# A Helical Minibinder on a Deazaflavin-Dependent Oxidoreductase: Reading the Interface Residue by Residue

The target is a deazaflavin-dependent oxidoreductase of the nitroreductase family, from Actinomycetes.

Target sequence: MLTTRGRRTGALRRTALIYGRDGENYLLVASNGGADRHPAWYLNLTADPAVTVQVGSEVFAATARTADAAEKAALWERMTEVFPRYDLYRTKTERDLPLVILARV

Starting binder, a 71-residue minibinder: SEEVEELREDLDDAINYFEEHREEIERSPELMRLFRDNLYQLLRRLLAAAPESERGEIRREYEPILRELFN

Predicted structure:
């Protein structure tokens, strides 16, 4: 579960997401099924990168950031190991699929 | 209100996300329960934040969608 601060109201928002790992970091892909905008949780974390992560019973603070092109290329396989269909989406809409890195605080 | 608009966006995005990742989520009963509970919780929060006059329309819009996803 990811908790972000809503960019409009400042209220905390939670959602369930598929995640990958890279060492101590967690990885997310900001996909929205082909909709014409990024998902709200991505917009929220770009406005305020301080997020809360829950994995199982563990809850911790993290700093979110969008991977640059080199990082995205290097880390993308970590996400396709969890969800192979991201390769199909990347080839069609690569520039609309941000990779988010969550660094545990 | 802005709160209602944000909650509607959360629910719409979560539905799209679930549909996009359905095949992987379905492989795990735990993930299915987690995502199902999350979607229904988002709908409950949207209904609670909305004026009573809007709740009927919100239910008519979303309840069939969620039932179809999980039934």
């Amino acid at each position: 579960m990811l908790t972000t601060r809503g960019r409009r109201t400042g209220a905390l928002r939670r959602t369930a997401l598929i995640y990958g790992r890279d060492g101590e970091n967690y990885l997310l892909v900001a996909s929205n099924g082909g909709a014409d905008r990024h998902p709200a949780w991505y917009l929220n974390l770009t406005a305020d990168p301080a997020v809360t992560v829950q994995v199982g019973s563990e809850v911790f603070a993290a700093t979110a950031r969008t991977a640059d092109a080199a990082e995205k290329a290097a880390l993308w396989e970590r996400m396709t190991e969890v969800f192979p269909r991201y390769d199909l989406y990347r080839t069609k809409t690569e520039r609309d699929l941000p990779l988010v890195i969550l660094a545990r605080v | 209100s802005e709160e209602v608009e944000e909650l509607r966006e959360d629910l719409d995005d979560a539905i799209n996300y679930f549909e996009e990742h359905r095949e992987e989520i379905e492989r795990s009963p735990e993930l299915m329960r987690l995502f199902r509970d999350n979607l229904y919780q988002l709908l409950r929060r949207l209904l609670a934040a909305a004026p009573e006059s809007e709740r009927g329309e919100i239910r008519r819009e979303y309840e069939p969608i969620l039932r179809e996803l999980f039934n």

Every structure and every outcome below was computed; no binding was measured.

## The acidic side of helix 1

The first mutant, with the starting design as the reference, combined threonine in place of Glu9, glycine in place of Asp10 and leucine in place of Glu23. Together these replacements were predicted to be severely damaging, and the reference stayed as it was. In the reference, Glu9 formed salt bridges with target Arg7 and Arg8, Asp10 with Arg13, and Glu23 with Arg85. The mutant could not be placed on the target with confidence, so its new contacts cannot be read. Losing three negative charges that faced arginines probably contributed, though the shares cannot be separated.

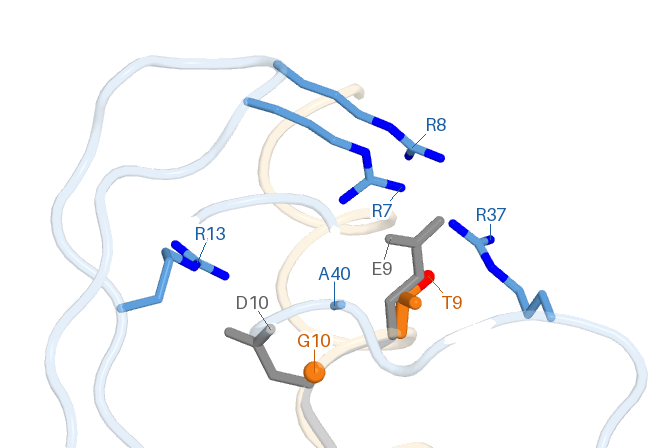
Thr9 and Gly10 (orange) over the reference's Glu9 and Asp10 (gray), with target Arg7, Arg8, Arg13, Arg37 and Ala40 in blue; the mutant is laid onto the reference's pose. Throughout, dashed lines are the polar contacts of just the one model drawn; a bond that most other predictions lack is treated as absent in the text.

The next mutant carried aspartate in place of Glu23, tyrosine in place of Met32 and isoleucine in place of Leu39. It was predicted to be tolerated, with essentially no change, and was not carried forward. Asp23 kept the salt bridge with target Arg85, as expected when one acid replaces another. Positions 32 and 39, both in helix 2, had no steady contact with the target before or after.

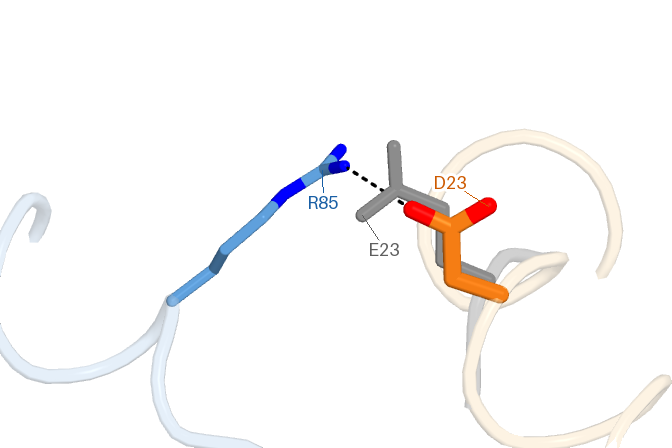
Asp23 in place of Glu23, with target Arg85.

## The middle of helix 1

This mutant placed tyrosine in place of Glu20, glutamine in place of Glu24 and phenylalanine in place of Leu69. The modelled interface improved, and all three replacements entered the reference. Glu20 had hydrogen-bonded to target Ser31 and the backbone of Gly33; Tyr20 instead packed against Ser31, Gly33, Arg85 and Tyr86. Gln24 kept its packing on Phe83 and added a hydrogen bond to the backbone of Val82. Phe69, in helix 3, made no steady contact, like the leucine before it. Broader aromatic packing may have helped, but the gain belongs to the group.

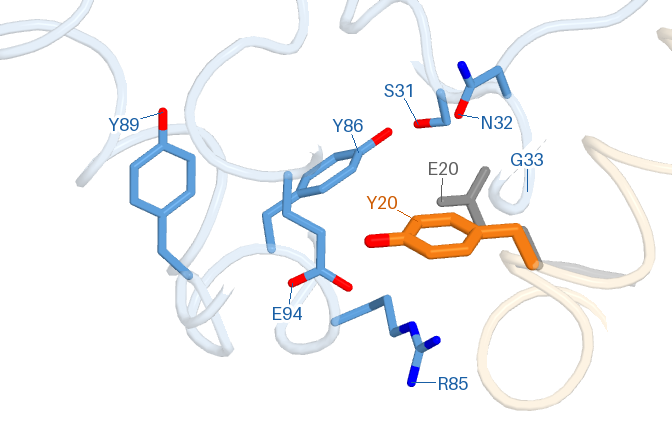
Tyr20 in place of Glu20, with target Ser31, Asn32, Gly33, Arg85, Tyr86, Tyr89 and Glu94.

## Where helix 1 meets the arginine-rich strand and loop

Proline in place of Glu6, tyrosine in place of Phe35 and phenylalanine in place of Leu42 came next. This mutant was predicted to be severely damaging, and the reference was kept. Glu6 had been a hub: it packed around target Gly6, Arg8, Thr9 and Arg13, hydrogen-bonded to Thr9 and to the backbones of Arg8 and Thr9, and formed a salt bridge with Arg13. Phe35 had packed on Ala16, Leu17 and Ile18, while Leu42 only grazed Arg14. No reliable pose emerged for the mutant. Proline's side chain can supply neither the charge nor the hydrogen bonds of glutamate, a likely part of the loss.

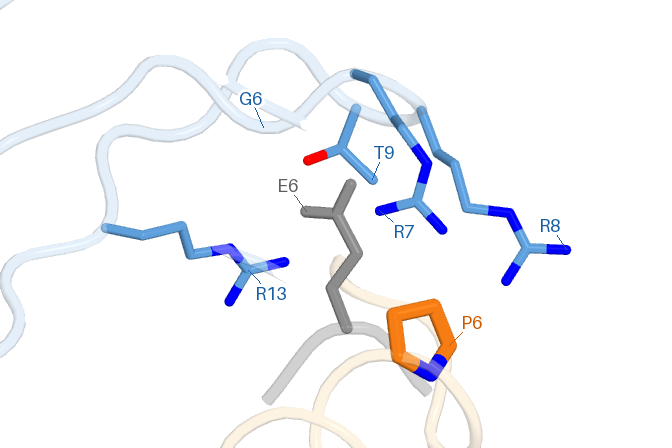
Pro6 in place of Glu6, with target Gly6, Arg7, Arg8, Thr9 and Arg13.

Another mutant combined aspartate in place of Glu2, histidine in place of Glu9 and glycine in place of Asp13. It was expected to reduce affinity greatly, and nothing was carried forward. His9 lost both arginine salt bridges, turning to target Arg37, Ala40 and the backbone of His38. Gly13 lost everything Asp13 had offered: a salt bridge with Arg37, packing on Pro39 and a hydrogen bond to the backbone of Ala40. Asp2 lost a faint touch on Arg8 and Thr9. The missing acidic contacts at positions 9 and 13 plausibly outweighed histidine's new ones.

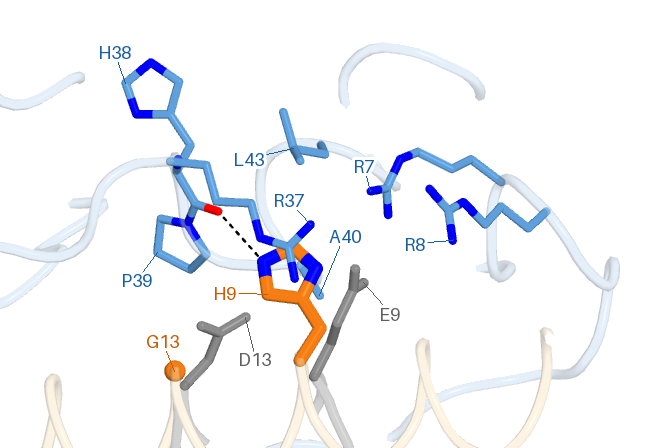
His9 and Gly13 in place of Glu9 and Asp13, with target Arg7, Arg8, Arg37, His38, Pro39, Ala40 and Leu43.

## The far end of helix 2

Here a single replacement was made: glutamate in place of Arg45. The modelled interface improved greatly, and Glu45 joined the reference. Neither side chain made a steady contact in these two models, and Tyr17 even lost its packing on target Ile18, so the contacts do not explain the gain. Arg45 had, however, sat near target Arg13 in the starting design. Removing a positive charge from an arginine-rich neighborhood, and adding a negative one, is a reasonable inference.

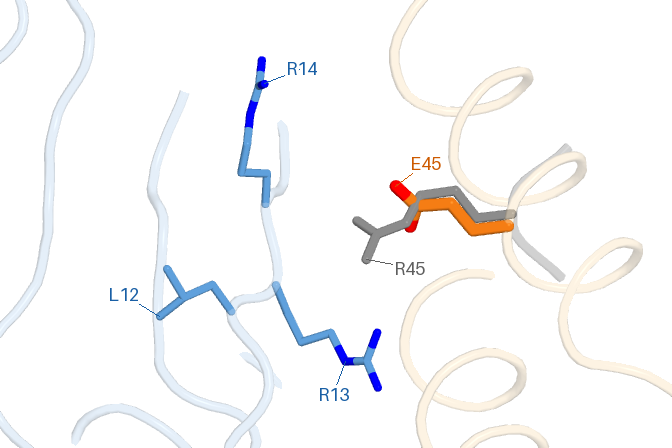
Glu45 in place of Arg45, with target Leu12, Arg13 and Arg14.

## Positions 17, 9 and 20 along helix 1

Glutamate in place of Tyr17, tried alone, was expected to reduce affinity, and the reference kept its tyrosine. Yet Glu17 preserved both listed contacts, packing on target Leu17 and hydrogen-bonding to the backbone of Ile18. Elsewhere, Asp13 and Asn16 gained hydrogen bonds to Asn32, while His21 lost one to Ser31, Gln24 lost packing on Ile18, and Asn38 lost a hydrogen bond to the backbone of Ala16. The contacts at position 17 itself give no reason for the decline.

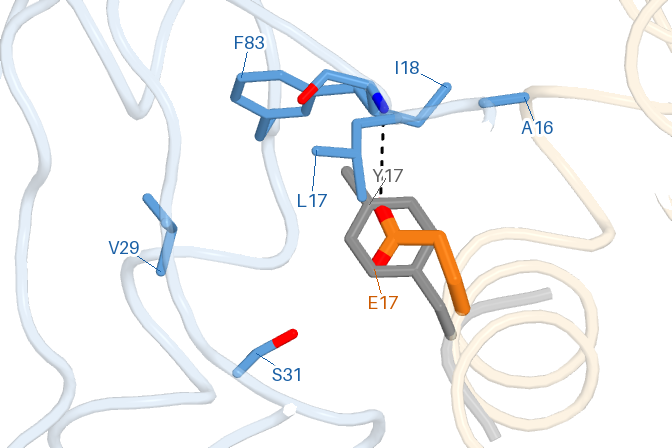
Glu17 in place of Tyr17, with target Ala16, Leu17, Ile18, Val29, Ser31 and Phe83.

Tyrosine in place of Glu9 was also tested alone. It was predicted to be severely damaging and was dropped. Tyr9 packed on target Arg37, but the salt bridges with Arg7 and Arg8 were gone. An uncharged ring cannot replace the acid's charge pairing, which probably accounts for much of the loss.

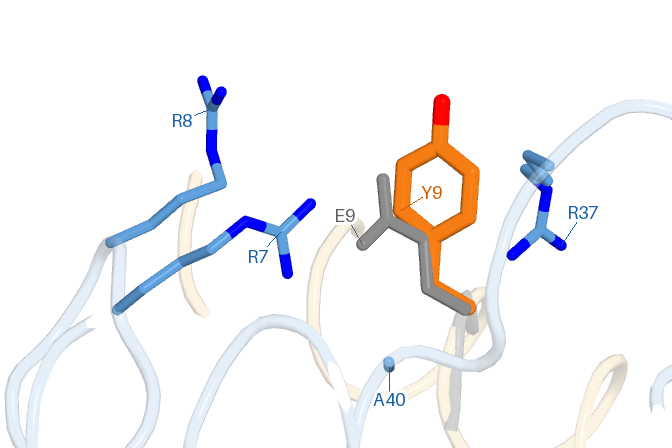
Tyr9 in place of Glu9, with target Arg7, Arg8, Arg37 and Ala40.

Glutamate in place of Tyr20 restored the starting residue at that position. Alone, it was predicted to be tolerated, with no real change, and the reference retained tyrosine. Tyr20 had packed on target Ser31 and Gly33 and hydrogen-bonded to Glu94; Glu20 hydrogen-bonded instead to Ser31, Tyr89 and the backbone of Gly33. Polar contacts seem able to stand in for the aromatic packing here.

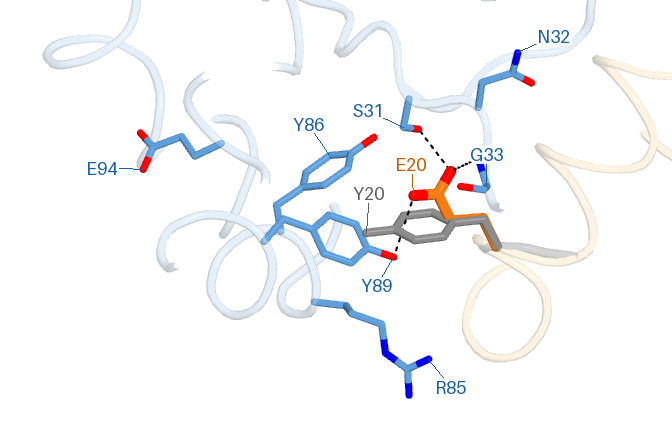
Glu20 in place of Tyr20, with target Ser31, Asn32, Gly33, Arg85, Tyr86, Tyr89 and Glu94.

## Both helices across the strand and its arginines

One mutant joined tyrosine in place of Glu9, methionine in place of Tyr17 and leucine in place of Asn38. The modelled interface deteriorated greatly, and the reference stood. With no trustworthy placement, the new contacts are unknown. At stake were Glu9's salt bridges, Tyr17's contacts with target Leu17 and Ile18, and Asn38's packing on Met1, Thr15 and Ala16 plus its hydrogen bond to the backbone of Ala16. Tyrosine at position 9 had already proved damaging alone in the model, so it may explain much of this result; the other two remain unresolved.

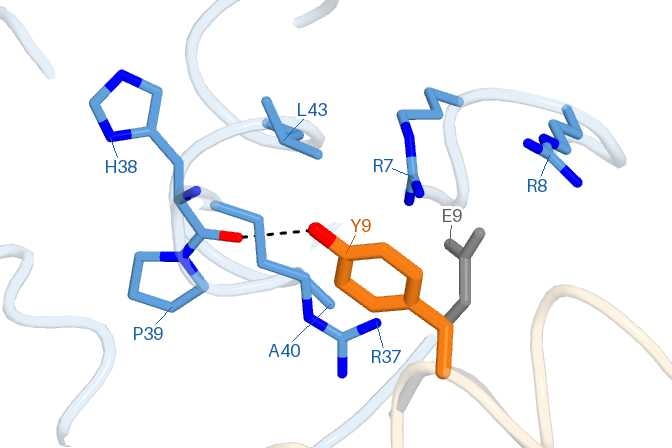
Tyr9 in place of Glu9, with target Arg7, Arg8, Arg37, His38, Pro39, Ala40 and Leu43.

Tyrosine in place of Glu6, leucine in place of Tyr17 and tyrosine in place of Asn38 formed another group. It was predicted to be severely damaging and was not adopted. Again the mutant's pose was too uncertain to interpret. Tyr6 lacks the negative charge that Glu6 had directed at target Arg13, a plausible cost, but no single replacement can be blamed.

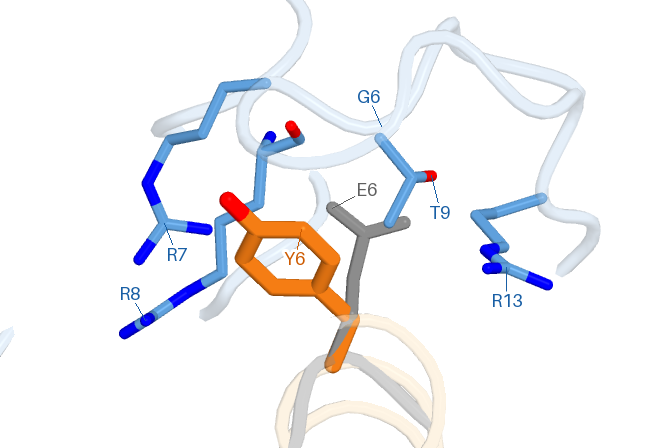
Tyr6 in place of Glu6, with target Gly6, Arg7, Arg8, Thr9 and Arg13; the mutant is laid onto the reference's pose.

The following mutant had asparagine in place of Tyr17, arginine in place of Tyr20 and methionine in place of Phe35. It was expected to reduce affinity sharply, leaving the reference unchanged. Asn17 merely grazed target Ala16, and Met35 kept Ala16 but lost Leu17 and Ile18. Arg20, by contrast, made many contacts, including hydrogen bonds to Ser31. The thinner nonpolar packing from positions 17 and 35 is a likely factor, which Arg20's new contacts did not offset.

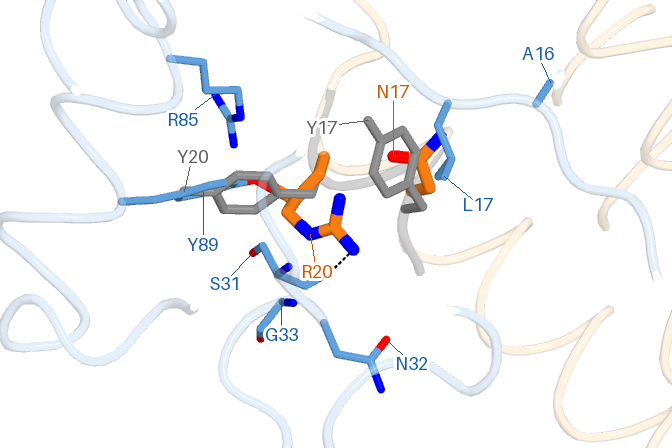
Asn17 and Arg20 in place of Tyr17 and Tyr20, with target Ala16, Leu17, Ser31, Asn32, Gly33, Arg85 and Tyr89.

Serine in place of Glu9 was tried by itself. It was predicted to be severely damaging, and Glu9 remained. Ser9 made only glancing contact with target Arg37 and Ala40, and both salt bridges disappeared. Asp13 and Asn16 gained hydrogen bonds to Asn32, without rescuing the prediction. A small neutral side chain probably cannot replace the lost charge.

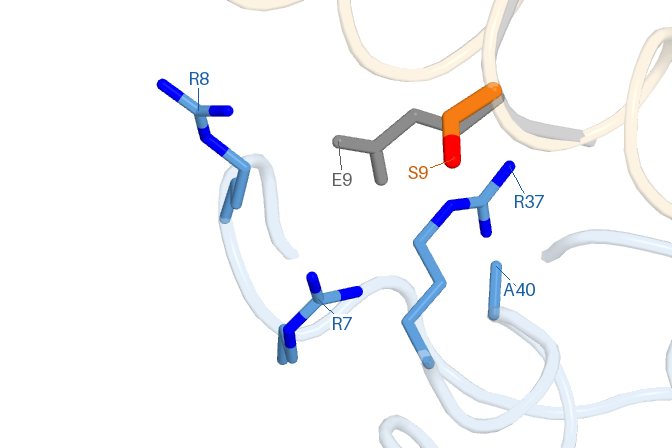
Ser9 in place of Glu9, with target Arg7, Arg8, Arg37 and Ala40.

Lysine in place of Glu6, phenylalanine in place of Tyr17 and leucine in place of Gln24 were then combined. The modelled interface deteriorated greatly, and none was kept. The mutant had no dependable pose. Lys6 would bring positive charge to a spot where Glu6 had paired with target Arg13, so repulsion is a fair suspicion, although the three effects cannot be separated.

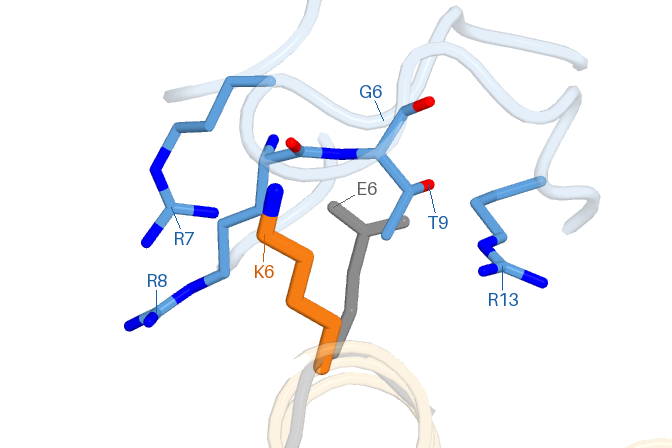
Lys6 in place of Glu6, with target Gly6, Arg7, Arg8, Thr9 and Arg13; the mutant is laid onto the reference's pose.

## Helix 1 from position 5 to 20, and its helix 2 neighbors

This mutant brought together valine in place of Leu7, glutamate in place of Tyr17 and glutamate in place of Tyr20. It was predicted to be advantageous, and all three entered the reference. Val7 touched target Arg13 only lightly, where Leu7 had packed on it. Glu17 kept its contacts with Leu17 and Ile18; Glu20 hydrogen-bonded to Ser31 and the backbone of Gly33. Asp13 also gained a hydrogen bond to Asn32. Added negative charge may suit this arginine-rich target, but Glu17 alone had looked worse and Glu20 alone neutral, so the gain may depend on Val7 or on the combination.

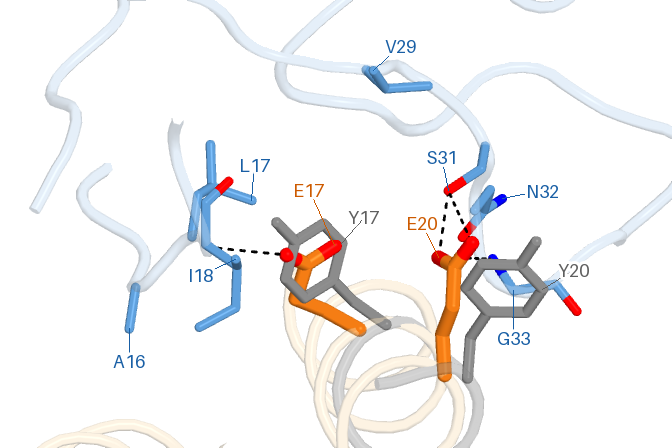
Glu17 and Glu20 in place of Tyr17 and Tyr20, with target Ala16, Leu17, Ile18, Val29, Ser31, Asn32 and Gly33.

Serine in place of Glu5, asparagine in place of Asp13 and leucine in place of Ile25 followed. The mutant was expected to reduce affinity, and the reference was retained. Ser5 lost Glu5's packing and salt bridge with target Arg8. Asn13 kept its contacts with Asn32, Pro39 and the backbone of Ala40 but lost the salt bridge with Arg37. Leu25, like Ile25, just brushed Ile18. The two missing charge pairs are the likeliest cause.

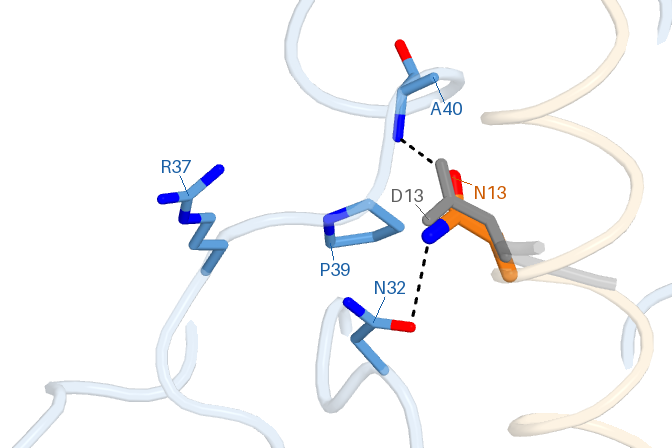
Asn13 in place of Asp13, with target Asn32, Arg37, Pro39 and Ala40.

A further mutant set aspartate in place of Glu6, asparagine in place of Leu34 and glutamine in place of Glu45. The modelled interface deteriorated, and the replacements were discarded. Asp6 retained only a salt bridge with target Arg8, losing Glu6's packing and hydrogen bonds. Asn34 barely met Ala16, where Leu34 had packed on Met1 and Ala16, and Gln45 lost the salt bridge Glu45 had formed with Arg13. Aspartate's shorter side chain may reach less of the surface, but the blame is shared.

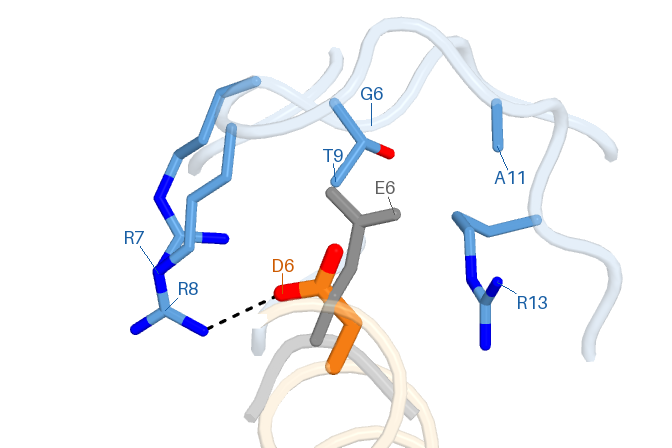
Asp6 in place of Glu6, with target Gly6, Arg7, Arg8, Thr9, Ala11 and Arg13.

## The overall best design

The best design was the reference carrying Val7, Glu17, Gln24, Glu45 and Phe69, with Glu20 as at the start. Its interface was predicted to be far better than the starting design's.

Final binder: SEEVEEVREDLDDAINEFEEHREQIERSPELMRLFRDNLYQLLRELLAAAPESERGEIRREYEPILREFFN

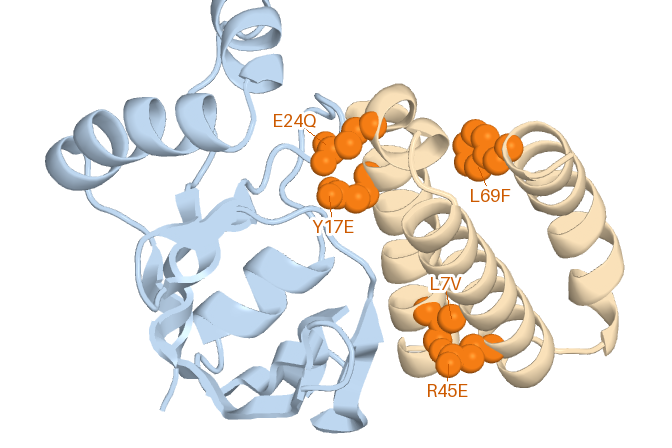
The whole final complex, with the target in pale blue, the binder in pale orange, and the side chains that differ from the start as orange spheres.

## What this target wants from a binder

The predictions favor an acidic helix 1 against the target's arginines. Position 9 is the clearest case: glutamate pairs with Arg7 and Arg8, and tyrosine or serine alone was severely damaging. Glutamate at 5 and 6 and aspartate at 10 and 13 also look worth keeping, though their replacements were tested only in groups. At position 6, even aspartate came with a decline.

Near Arg13, position 45 favors glutamate over arginine, the strongest single gain. Position 20 accepts glutamate or tyrosine. Position 17 depends on context: glutamate was worse alone but part of a better group.

On helix 2, Leu34 and Phe35 supply nonpolar packing on Met1, Ala16, Leu17 and Ile18, and Asn38 fits beside them; changes there accompanied declines but were never isolated. What to avoid, on these predictions, is neutralizing Glu9 or placing positive charge near Arg13.